# Binder substitutions at a strand surface of a peptidoglycan-binding protein

The target was a peptidoglycan-binding protein from Gammaproteobacteria, possibly a single domain of it. Its binding site lay mainly on strands and loops between residues 64 and 85, where an aromatic side chain was flanked by polar and charged groups. All structures were predicted, and every judgment of binding was calculated from those models rather than measured.

Target sequence: MVGRKTREALAQAKQAPLVSEATHADNAFFTDLRGRMPGATDAQVAHTLLAAKAEGINGPQQIQAVTVQDGVAFVAGTTPGFRARVDLEQAPTLQESTRQVDQHNQQREQGLQQQNLQQDPAQGRGGMAP

Starting binder sequence: SRSERKLEALIRLLKKAAREEGVSKKDERYLVDMMKFIFEEVIENGEIDKEKVKMFKYALDDINPKVAKVIFPPFIKALREILQ

Predicted complex (target, then binder):
């Protein structure tokens, strides 16, 4: 029997926008990447978007170049060292890639909140944590 | 084939140079795969995609300029030899 939390997760996934939908926070980034990846499926574009964000490339203005060949996407960021090699044949579904993007965004937001708390200028406690 | 042997030699050279310079396995794979795909495309299509070559040079210089100096000249020479 599927538990209450499992049913709520399924309902939320059904209501949450995909990265391919205009209401998603990363839709502009998704749309830009799709334009750079002709022939890629929406699932493959979303997978590439996640990989780019994992490497610190968070929007179209941070892309130097994208090329796709033989089922691999190469994303070069404008910041030195920021790049992703993405195996498009291993792309999960669009729904799963969106879920992982949402999880990444939530973890990044939580990390920024923790960083801001540690950088409080009014005190010196633990500002340089080991 | 002769072109495939050239590519294999270039891949070995790139891996050796990258490892001697301490390039990460992730960056090595990025460079090896990009070089291979450009080379194979030239074999198949008979022409060089200049934008992909620029992207490869950018990545080489960004990752390690000494590796770039070792690999880029023989890579370009090999591409031109395919087009003869």
């Amino acid at each position: 029997m599927v538990g209450r939390k499992t049913r709520e997760a399924l309902a939320q996934a059904k209501q949450a926008p995909l990265v391919s939908e205009a209401t998603h926070a990363d839709n502009a980034f998704f749309t830009d990447l799709r334009g750079r990846m002709p022939g890629a499926t929406d699932a493959q574009v979303a997978h590439t978007l996640l990989a780019a964000k994992a490497e610190g490339i968070n929007g179209p203005q941070q892309i130097q170049a994208v090329t796709v060949q033989d089922g691999v996407a190469f994303v070069a960021g404008t910041t030195p060292g920021f790049r992703a090699r993405v195996d498009l044949e291993q792309a999960p579904t669009l729904q799963e890639s969106t879920r992982q993007v949402d999880q990444h965004n939530q973890q990044r937001e939580q990390g920024l909140q923790q960083q801001n708390l540690q950088q409080d200028p009014a005190q010196g406690r633990g500002g340089m944590a080991p | 084939s002769r072109s495939e042997r050239k590519l294999e030699a270039l891949i070995r050279l790139l891996k050796k140079a990258a490892r001697e310079e301490g390039v990460s396995k992730k960056d090595e794979r990025y460079l090896v795969d990009m070089m291979k795909f450009i080379f194979e495309e030239v074999i198949e299509n008979g022409e060089i995609d200049k934008e992909k070559v620029k992207m490869f040079k950018y990545a080489l210089d960004d990752i390690n300029p000494k590796v770039a100096k070792v690999i880029f000249p023989p890579f370009i020479k090999a591409l031109r030899e395919i087009l003869q």

The 84-residue minibinder met this site with its second and third helices. Each round made substitutions in the best design so far and was compared with it.

## Contacts along the strands

Round 1 introduced Y58W/I63L. Binder Tyr58 had rested against target Gln64, and binder Ile63 against target Arg83. The variant ranked worse. Both contacts survived and the tryptophan also reached target Ala76, but binder Glu41 lost touch with target Gln69. These changes offered no clear explanation.

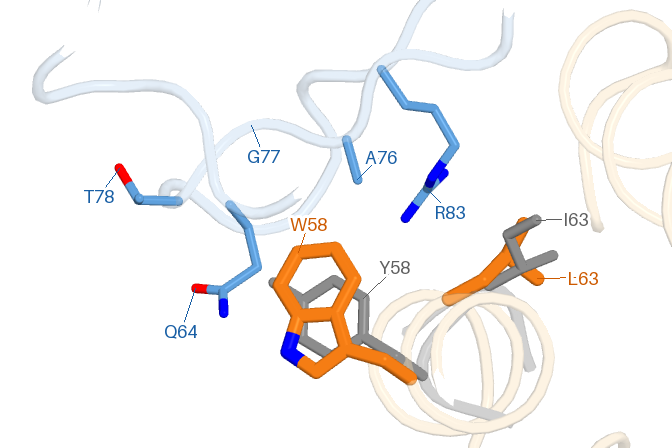
Y58W/I63L near target Gln64, Ala76 and Arg83, with old side chains in gray, new ones in orange and target residues in blue. Throughout, dashed lines are the polar contacts of just the one model drawn; the text goes by what most predictions agree on, which may be fewer bonds.

In round 2, Y30R/D33Y replaced a tyrosine lying against target Phe74, Arg83 and Ala84, and an aspartate that touched Phe74 and formed a salt bridge with target Arg85. Predicted affinity fell sharply. No reliable pose emerged, perhaps because a positive charge had been added and a negative one removed beside two target arginines.

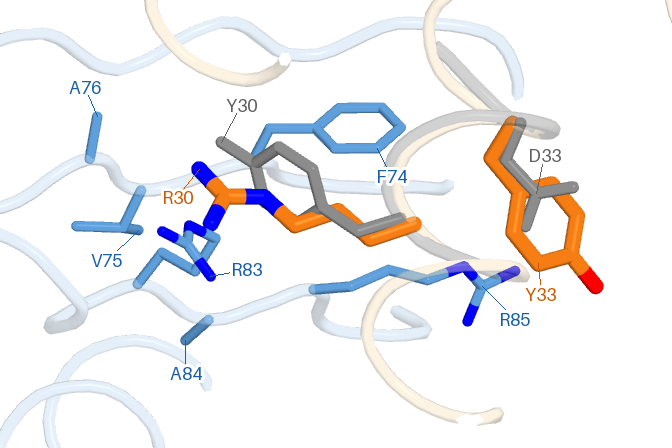
Y30R/D33Y overlaid on the earlier pose, near target Phe74, Arg83 and Arg85.

Round 3 combined A9E/E41N. Binder Ala9, in the first helix, had no consistent target contact, while Glu41 leaned on target Gln69. The variant was a far better predicted binder and became the best design so far. Binder Asn41 hydrogen-bonded to Gln69, and binder Lys52 gained packing against that residue and a hydrogen bond to target Thr67. The short, neutral amide may have suited this polar edge, although an indirect effect of Glu9, still without a steady contact, could not be excluded.

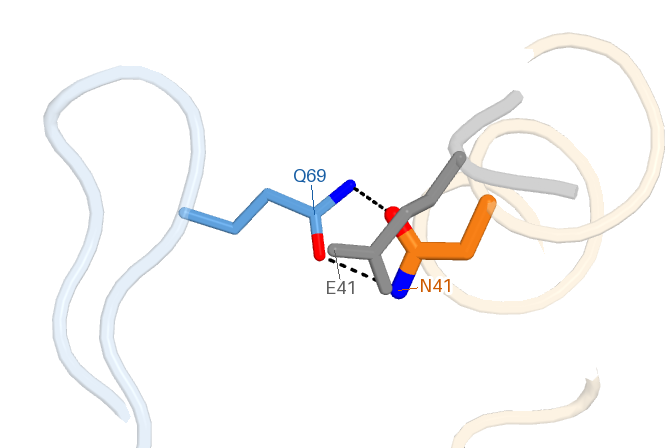
E41N beside target Gln69.

Round 4 tested Y58F/D62M. Binder Tyr58 touched target Gln64 and hydrogen-bonded to the backbone of target Gly77. Binder Asp62 lay against target Pro80, hydrogen-bonded to the Gly81 backbone and paired with Arg83. The variant ranked far worse and could not be placed with confidence. Removing both the hydroxyl and the carboxylate probably cost the polar links to this loop.

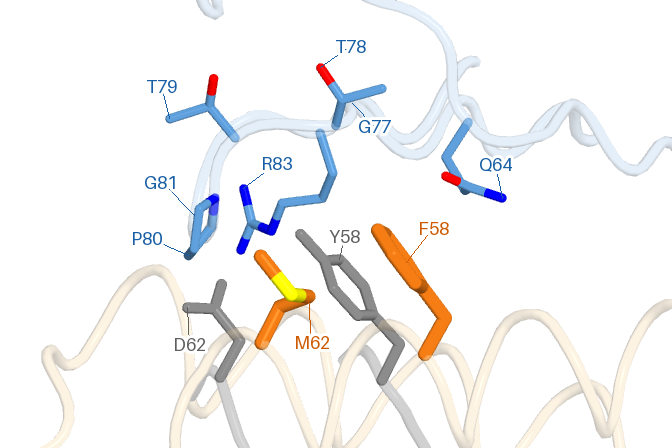
Y58F/D62M near target Gln64, Gly77, Pro80, Gly81 and Arg83.

## Around target Phe74 and Thr67

For round 5, the substitutions were F37H/M55V. Binder Phe37 had covered target Gln69, Asp70, Val72 and Phe74, with a backbone hydrogen bond to Gln69, while binder Met55 touched target Ala65, Thr67 and Phe74. Predicted affinity decreased greatly, and the binding mode became uncertain. Valine may have been too short to fill the methionine's place, but the histidine's share was unknown.

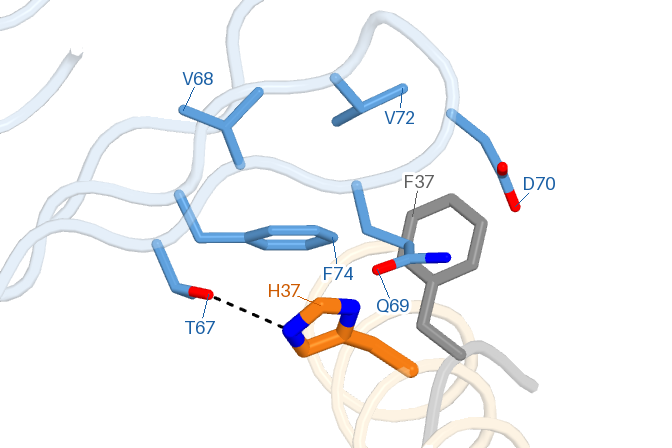
F37H near target Gln69, Asp70, Val72 and Phe74.

D27E/M34S, in round 6, altered the binder's Asp27 salt bridge to target Arg83 and its Met34 packing against target Thr67 and Phe74. The pair was computed to be strongly unfavorable, with no dependable pose. Glutamate preserved the charge, so losing nonpolar bulk to serine was a plausible cause, though the longer acid might also have fitted poorly.

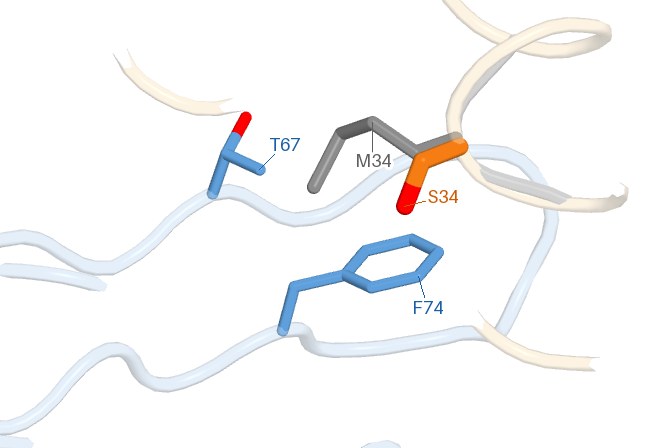
M34S overlaid on the earlier pose, beside target Thr67 and Phe74.

Round 7 made M34L/M55H, changing both binder methionines that touched target Thr67 and Phe74, the latter also touching Ala65. Predicted affinity rose, and both substitutions were carried forward. Leu34 preserved the packing, while His55 additionally reached target Val66 and hydrogen-bonded to the backbone and side chain of Thr67. Elsewhere, binder Tyr30 gained a hydrogen bond to the target Val75 backbone and binder Tyr58 reached target Ala76, while binder Phe37 and Lys52 lost some contacts. Histidine's ability to pack and hydrogen-bond at once may have suited the exposed strand, but leucine could also have contributed.

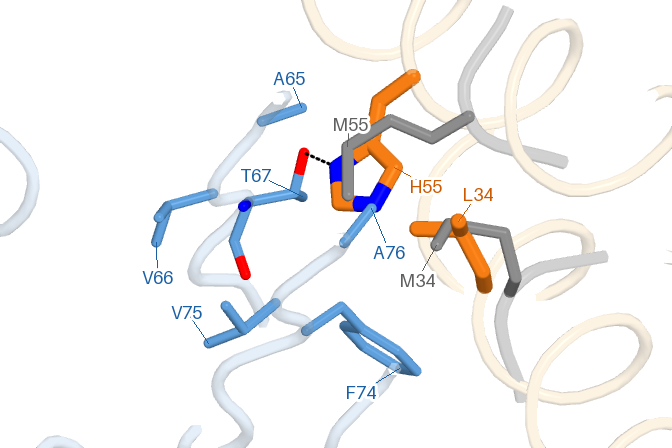
M34L/M55H near target Ala65, Val66, Thr67 and Phe74.

## The arginine side and its neighbors

Round 8 applied Y30V/D62Q to two binder residues flanking target Arg83: the tyrosine bonded to the Val75 backbone and the aspartate that supplied a salt bridge. The result was a much poorer predicted binder, without a trustworthy pose. Valine lacked the ring's reach and glutamine lacked the charge, and either loss might have sufficed.

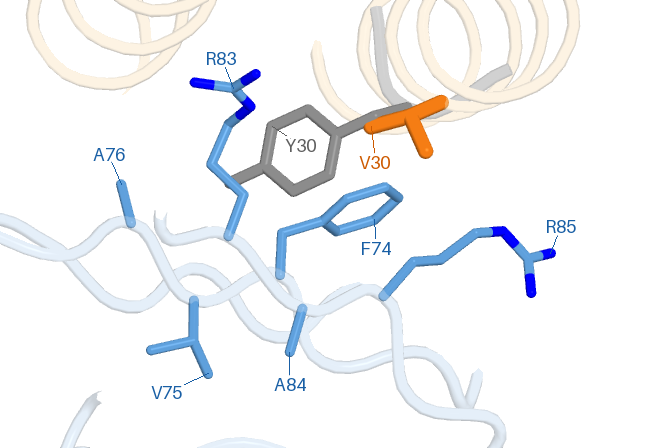
Y30V overlaid on the earlier pose, near target Phe74, Val75 and Arg83.

In round 9, Y58K/D62K replaced the binder residues that hydrogen-bonded to the target backbone at Gly77 and Gly81. Predicted affinity fell steeply, and the complex could not be modelled reliably. Besides removing the tyrosine ring, the change turned an acidic partner of target Arg83 into a likely source of repulsion.

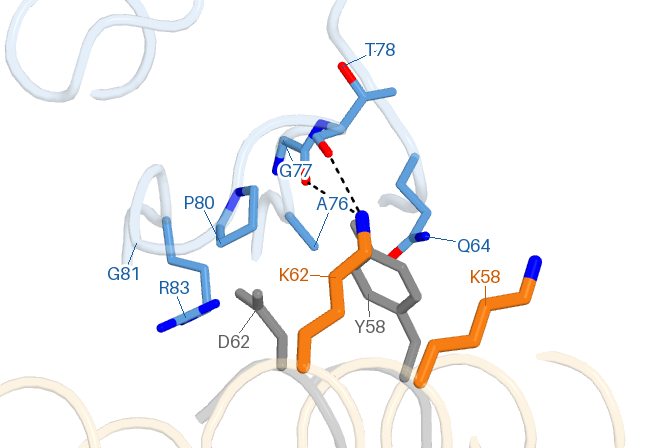
Y58K/D62K near target Gln64, Gly77, Gly81 and Arg83.

Round 10 paired Y30F/N41H, at binder positions hydrogen-bonded to the target's Val75 backbone and Gln69, respectively. The variant ranked far worse. His41 retained the Gln69 contacts and Phe30 retained the ring packing, but the Val75 bond disappeared and binder Arg29 no longer packed against target Arg85. This suggested a role for the tyrosine hydroxyl, without isolating it.

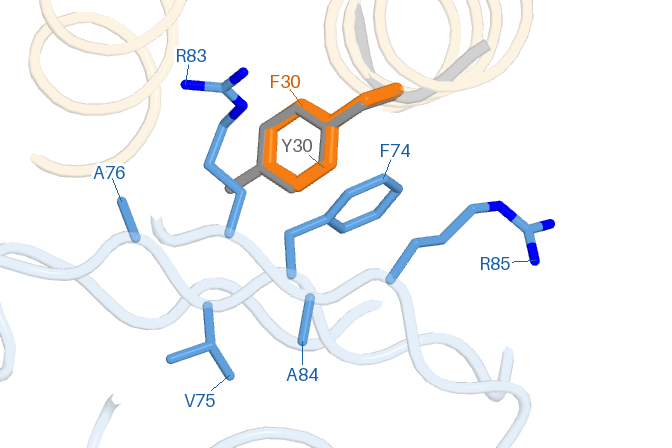
Y30F near target Phe74, Val75, Arg83 and Ala84.

Round 11 introduced R29S/K52R. Binder Arg29 had lain against target Arg85 despite their like charges, and binder Lys52 had touched target Thr67 and hydrogen-bonded to Gln69. Predicted affinity decreased markedly. Arg52 kept those contacts and added a bond to the target Val68 backbone, but Ser29 made no lasting contact and binder Tyr30 lost target Ala84. The lost packing may have outweighed any relief of repulsion.

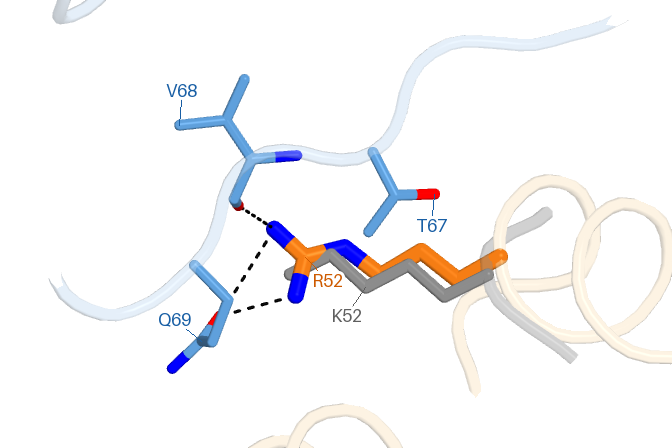
K52R beside target Thr67, Val68 and Gln69.

With D33I/E40Y, round 12 changed two binder acids: Asp33, which touched target Phe74 and paired with Arg85, and Glu40, which sat near the similarly charged target Asp70. The combination was computed to be highly unfavorable. Ile33 touched Phe74 and Arg85 but could not form a salt bridge, Tyr40 found no steady partner, and binder Tyr30 again lost target Ala84. Nonpolar contact apparently did not replace the charge pair.

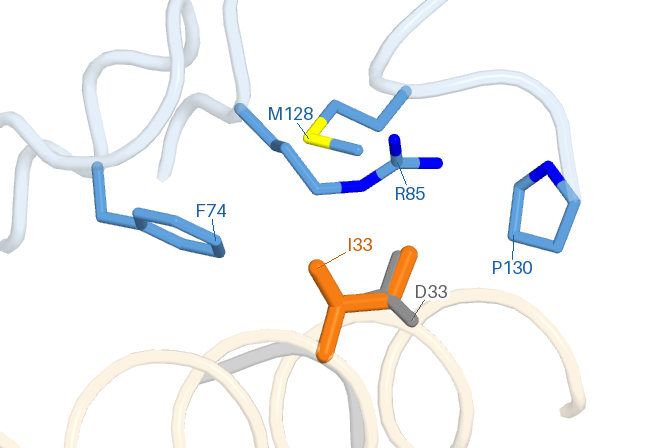
D33I near target Phe74 and Arg85, with the earlier binder overlaid on the new pose.

Round 13 tested L34W/D62W, replacing the leucine against target Thr67 and Phe74 and the aspartate at target Pro80, Gly81 and Arg83. The variant ranked much worse and yielded no credible pose. The bulky rings may have crowded the interface, in addition to removing the Arg83 salt bridge.

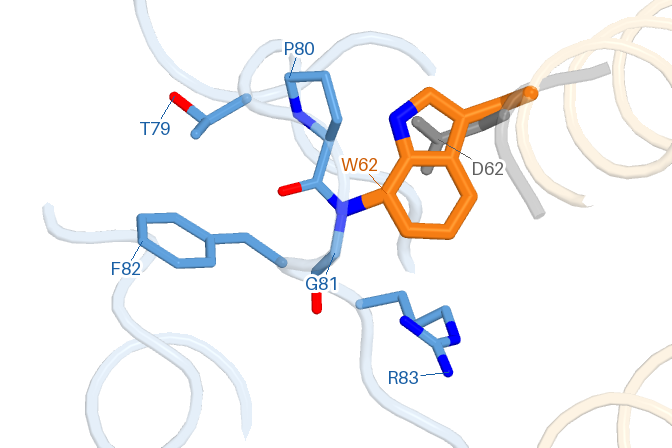
D62W near target Pro80, Gly81 and Arg83.

## From the Asp70 loop to Arg83

In round 14, F37A/E40H replaced the binder ring spanning target Gln69, Asp70, Val72 and Phe74, and the glutamate close to Asp70. Predicted affinity increased, making this the best design so far. Ala37 touched only Gln69 and Phe74, but His40 hydrogen-bonded to Asp70 and binder Glu44 gained a hydrogen bond to Gln69. Exchanging a repelling acid for a hydrogen-bond partner probably helped, and alanine may have made room for these polar contacts.

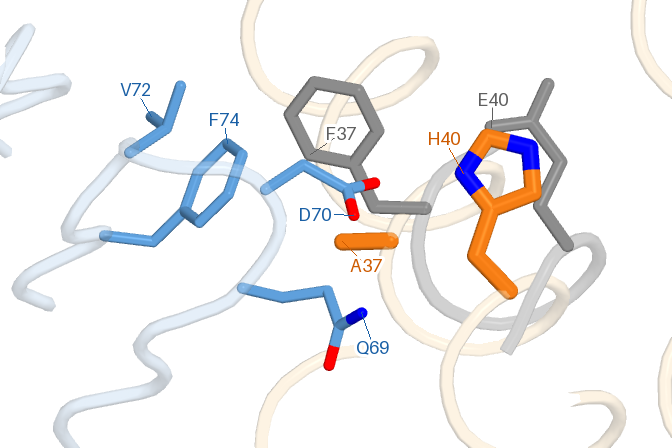
F37A/E40H near target Gln69, Asp70, Val72 and Phe74.

Round 15 made Y30E/A37V, altering the tyrosine against target Phe74, Val75, Arg83 and Ala84 and the alanine beside target Gln69 and Phe74. It produced a far poorer predicted binder whose placement was unresolved. An acid near the arginines may have been no substitute for the aromatic ring, and the branched valine could also have interfered.

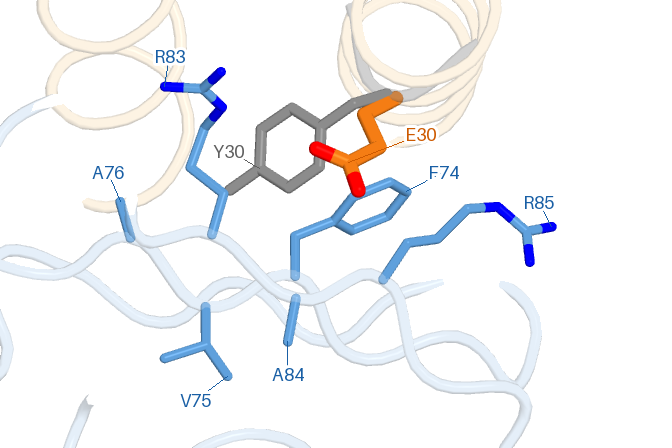
Y30E overlaid on the earlier pose, near target Phe74, Arg83 and Arg85.

D33Y/D62W, in round 16, exchanged the binder aspartates paired with target Arg85 and Arg83 for aromatic residues. Predicted affinity fell sharply, leaving no well-defined pose. The simultaneous loss of both salt bridges was a likely reason.

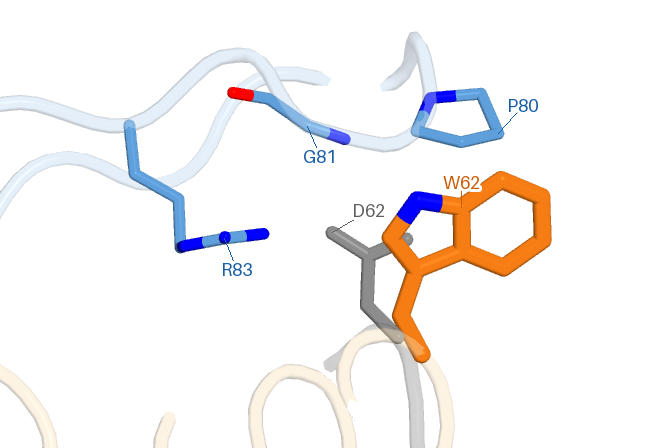
D62W overlaid on the earlier pose, near target Pro80, Gly81 and Arg83.

Round 17 applied Y30N/D62F to the binder residues that touched target Arg83 and bonded to the target backbone at Val75 and Gly81. The variant ranked far worse, and its pose was unreliable. Asparagine was presumably too short to reproduce the tyrosine's contacts, while phenylalanine offered neither charge nor side-chain hydrogen bonding.

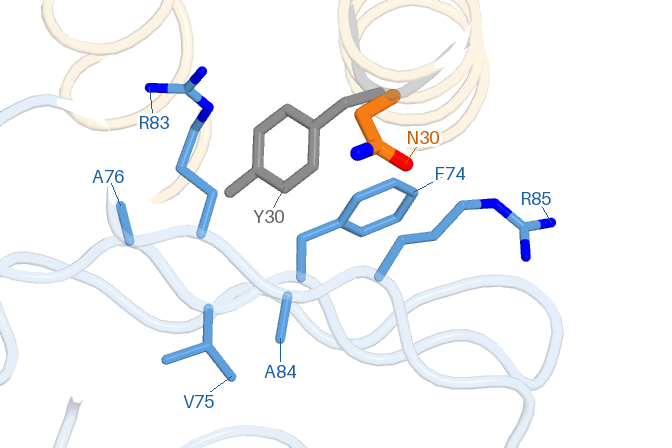
Y30N overlaid on the earlier pose, near target Phe74, Val75 and Arg83.

Round 18 combined Y30F/A37Y, at the tyrosine bonded to target Val75 and the alanine touching target Gln69 and Phe74. The pair was computed to be strongly unfavorable. Phe30 packed against target Phe74, Arg83 and Arg85 without the Val75 bond. Tyr37 regained target Asp70 and Val72, and binder His55 reached target Ala76, but binder His40, Glu44 and Tyr58 lost hydrogen bonds to target Asp70, Gln69 and Thr78, respectively. Broader packing seemingly failed to compensate for those bonds.

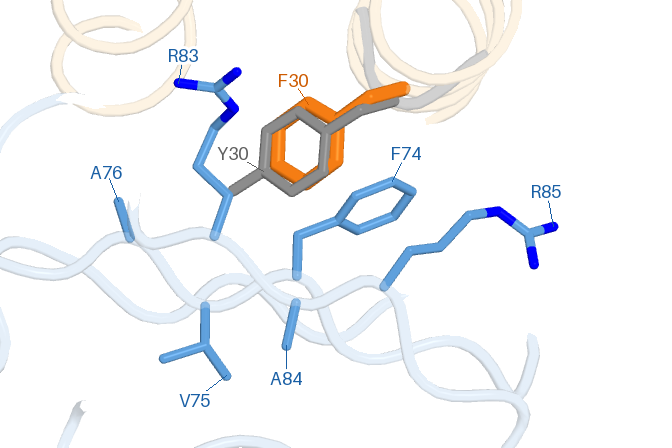
Y30F near target Phe74, Val75, Arg83 and Arg85.

## What the target favored

The best design overall came from round 14 and carried A9E/M34L/F37A/E40H/E41N/M55H. It ranked far better than the start and had a confidently predicted interface.

Final binder sequence: SRSERKLEELIRLLKKAAREEGVSKKDERYLVDLMKAIFHNVIENGEIDKEKVKHFKYALDDINPKVAKVIFPPFIKALREILQ

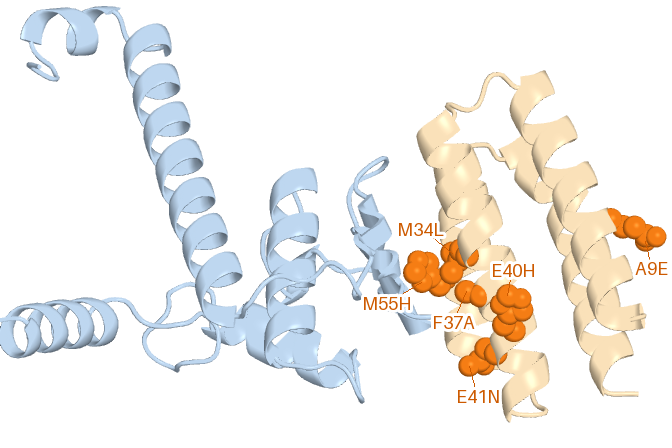
The final complex, with the target in pale blue, the binder in pale orange and side chains differing from the start as orange spheres.

Because substitutions came in pairs, individual preferences remained inferences. At the center, the predictions favored binder Tyr30, with its ring on target Phe74 and a hydrogen bond to the Val75 backbone. Beside it, they favored a medium-sized hydrophobic residue such as Leu34, and His55 facing target Thr67. Binder Asp27 and Asp62 complemented target Arg83, binder Asp33 complemented Arg85, and binder Tyr58 bonded to the target backbone at Gly77 and Thr78. Toward target Gln69 and Asp70, the models preferred a small binder residue at 37 together with the hydrogen-bonding His40 and Asn41.

The predictions argued against replacing binder Tyr30, even with phenylalanine, and against removing the acid at 33 or 62, since every such variant ranked far worse. They also discouraged very small or very bulky residues at binder position 34, and adding bulk at the expense of hydrogen bonds.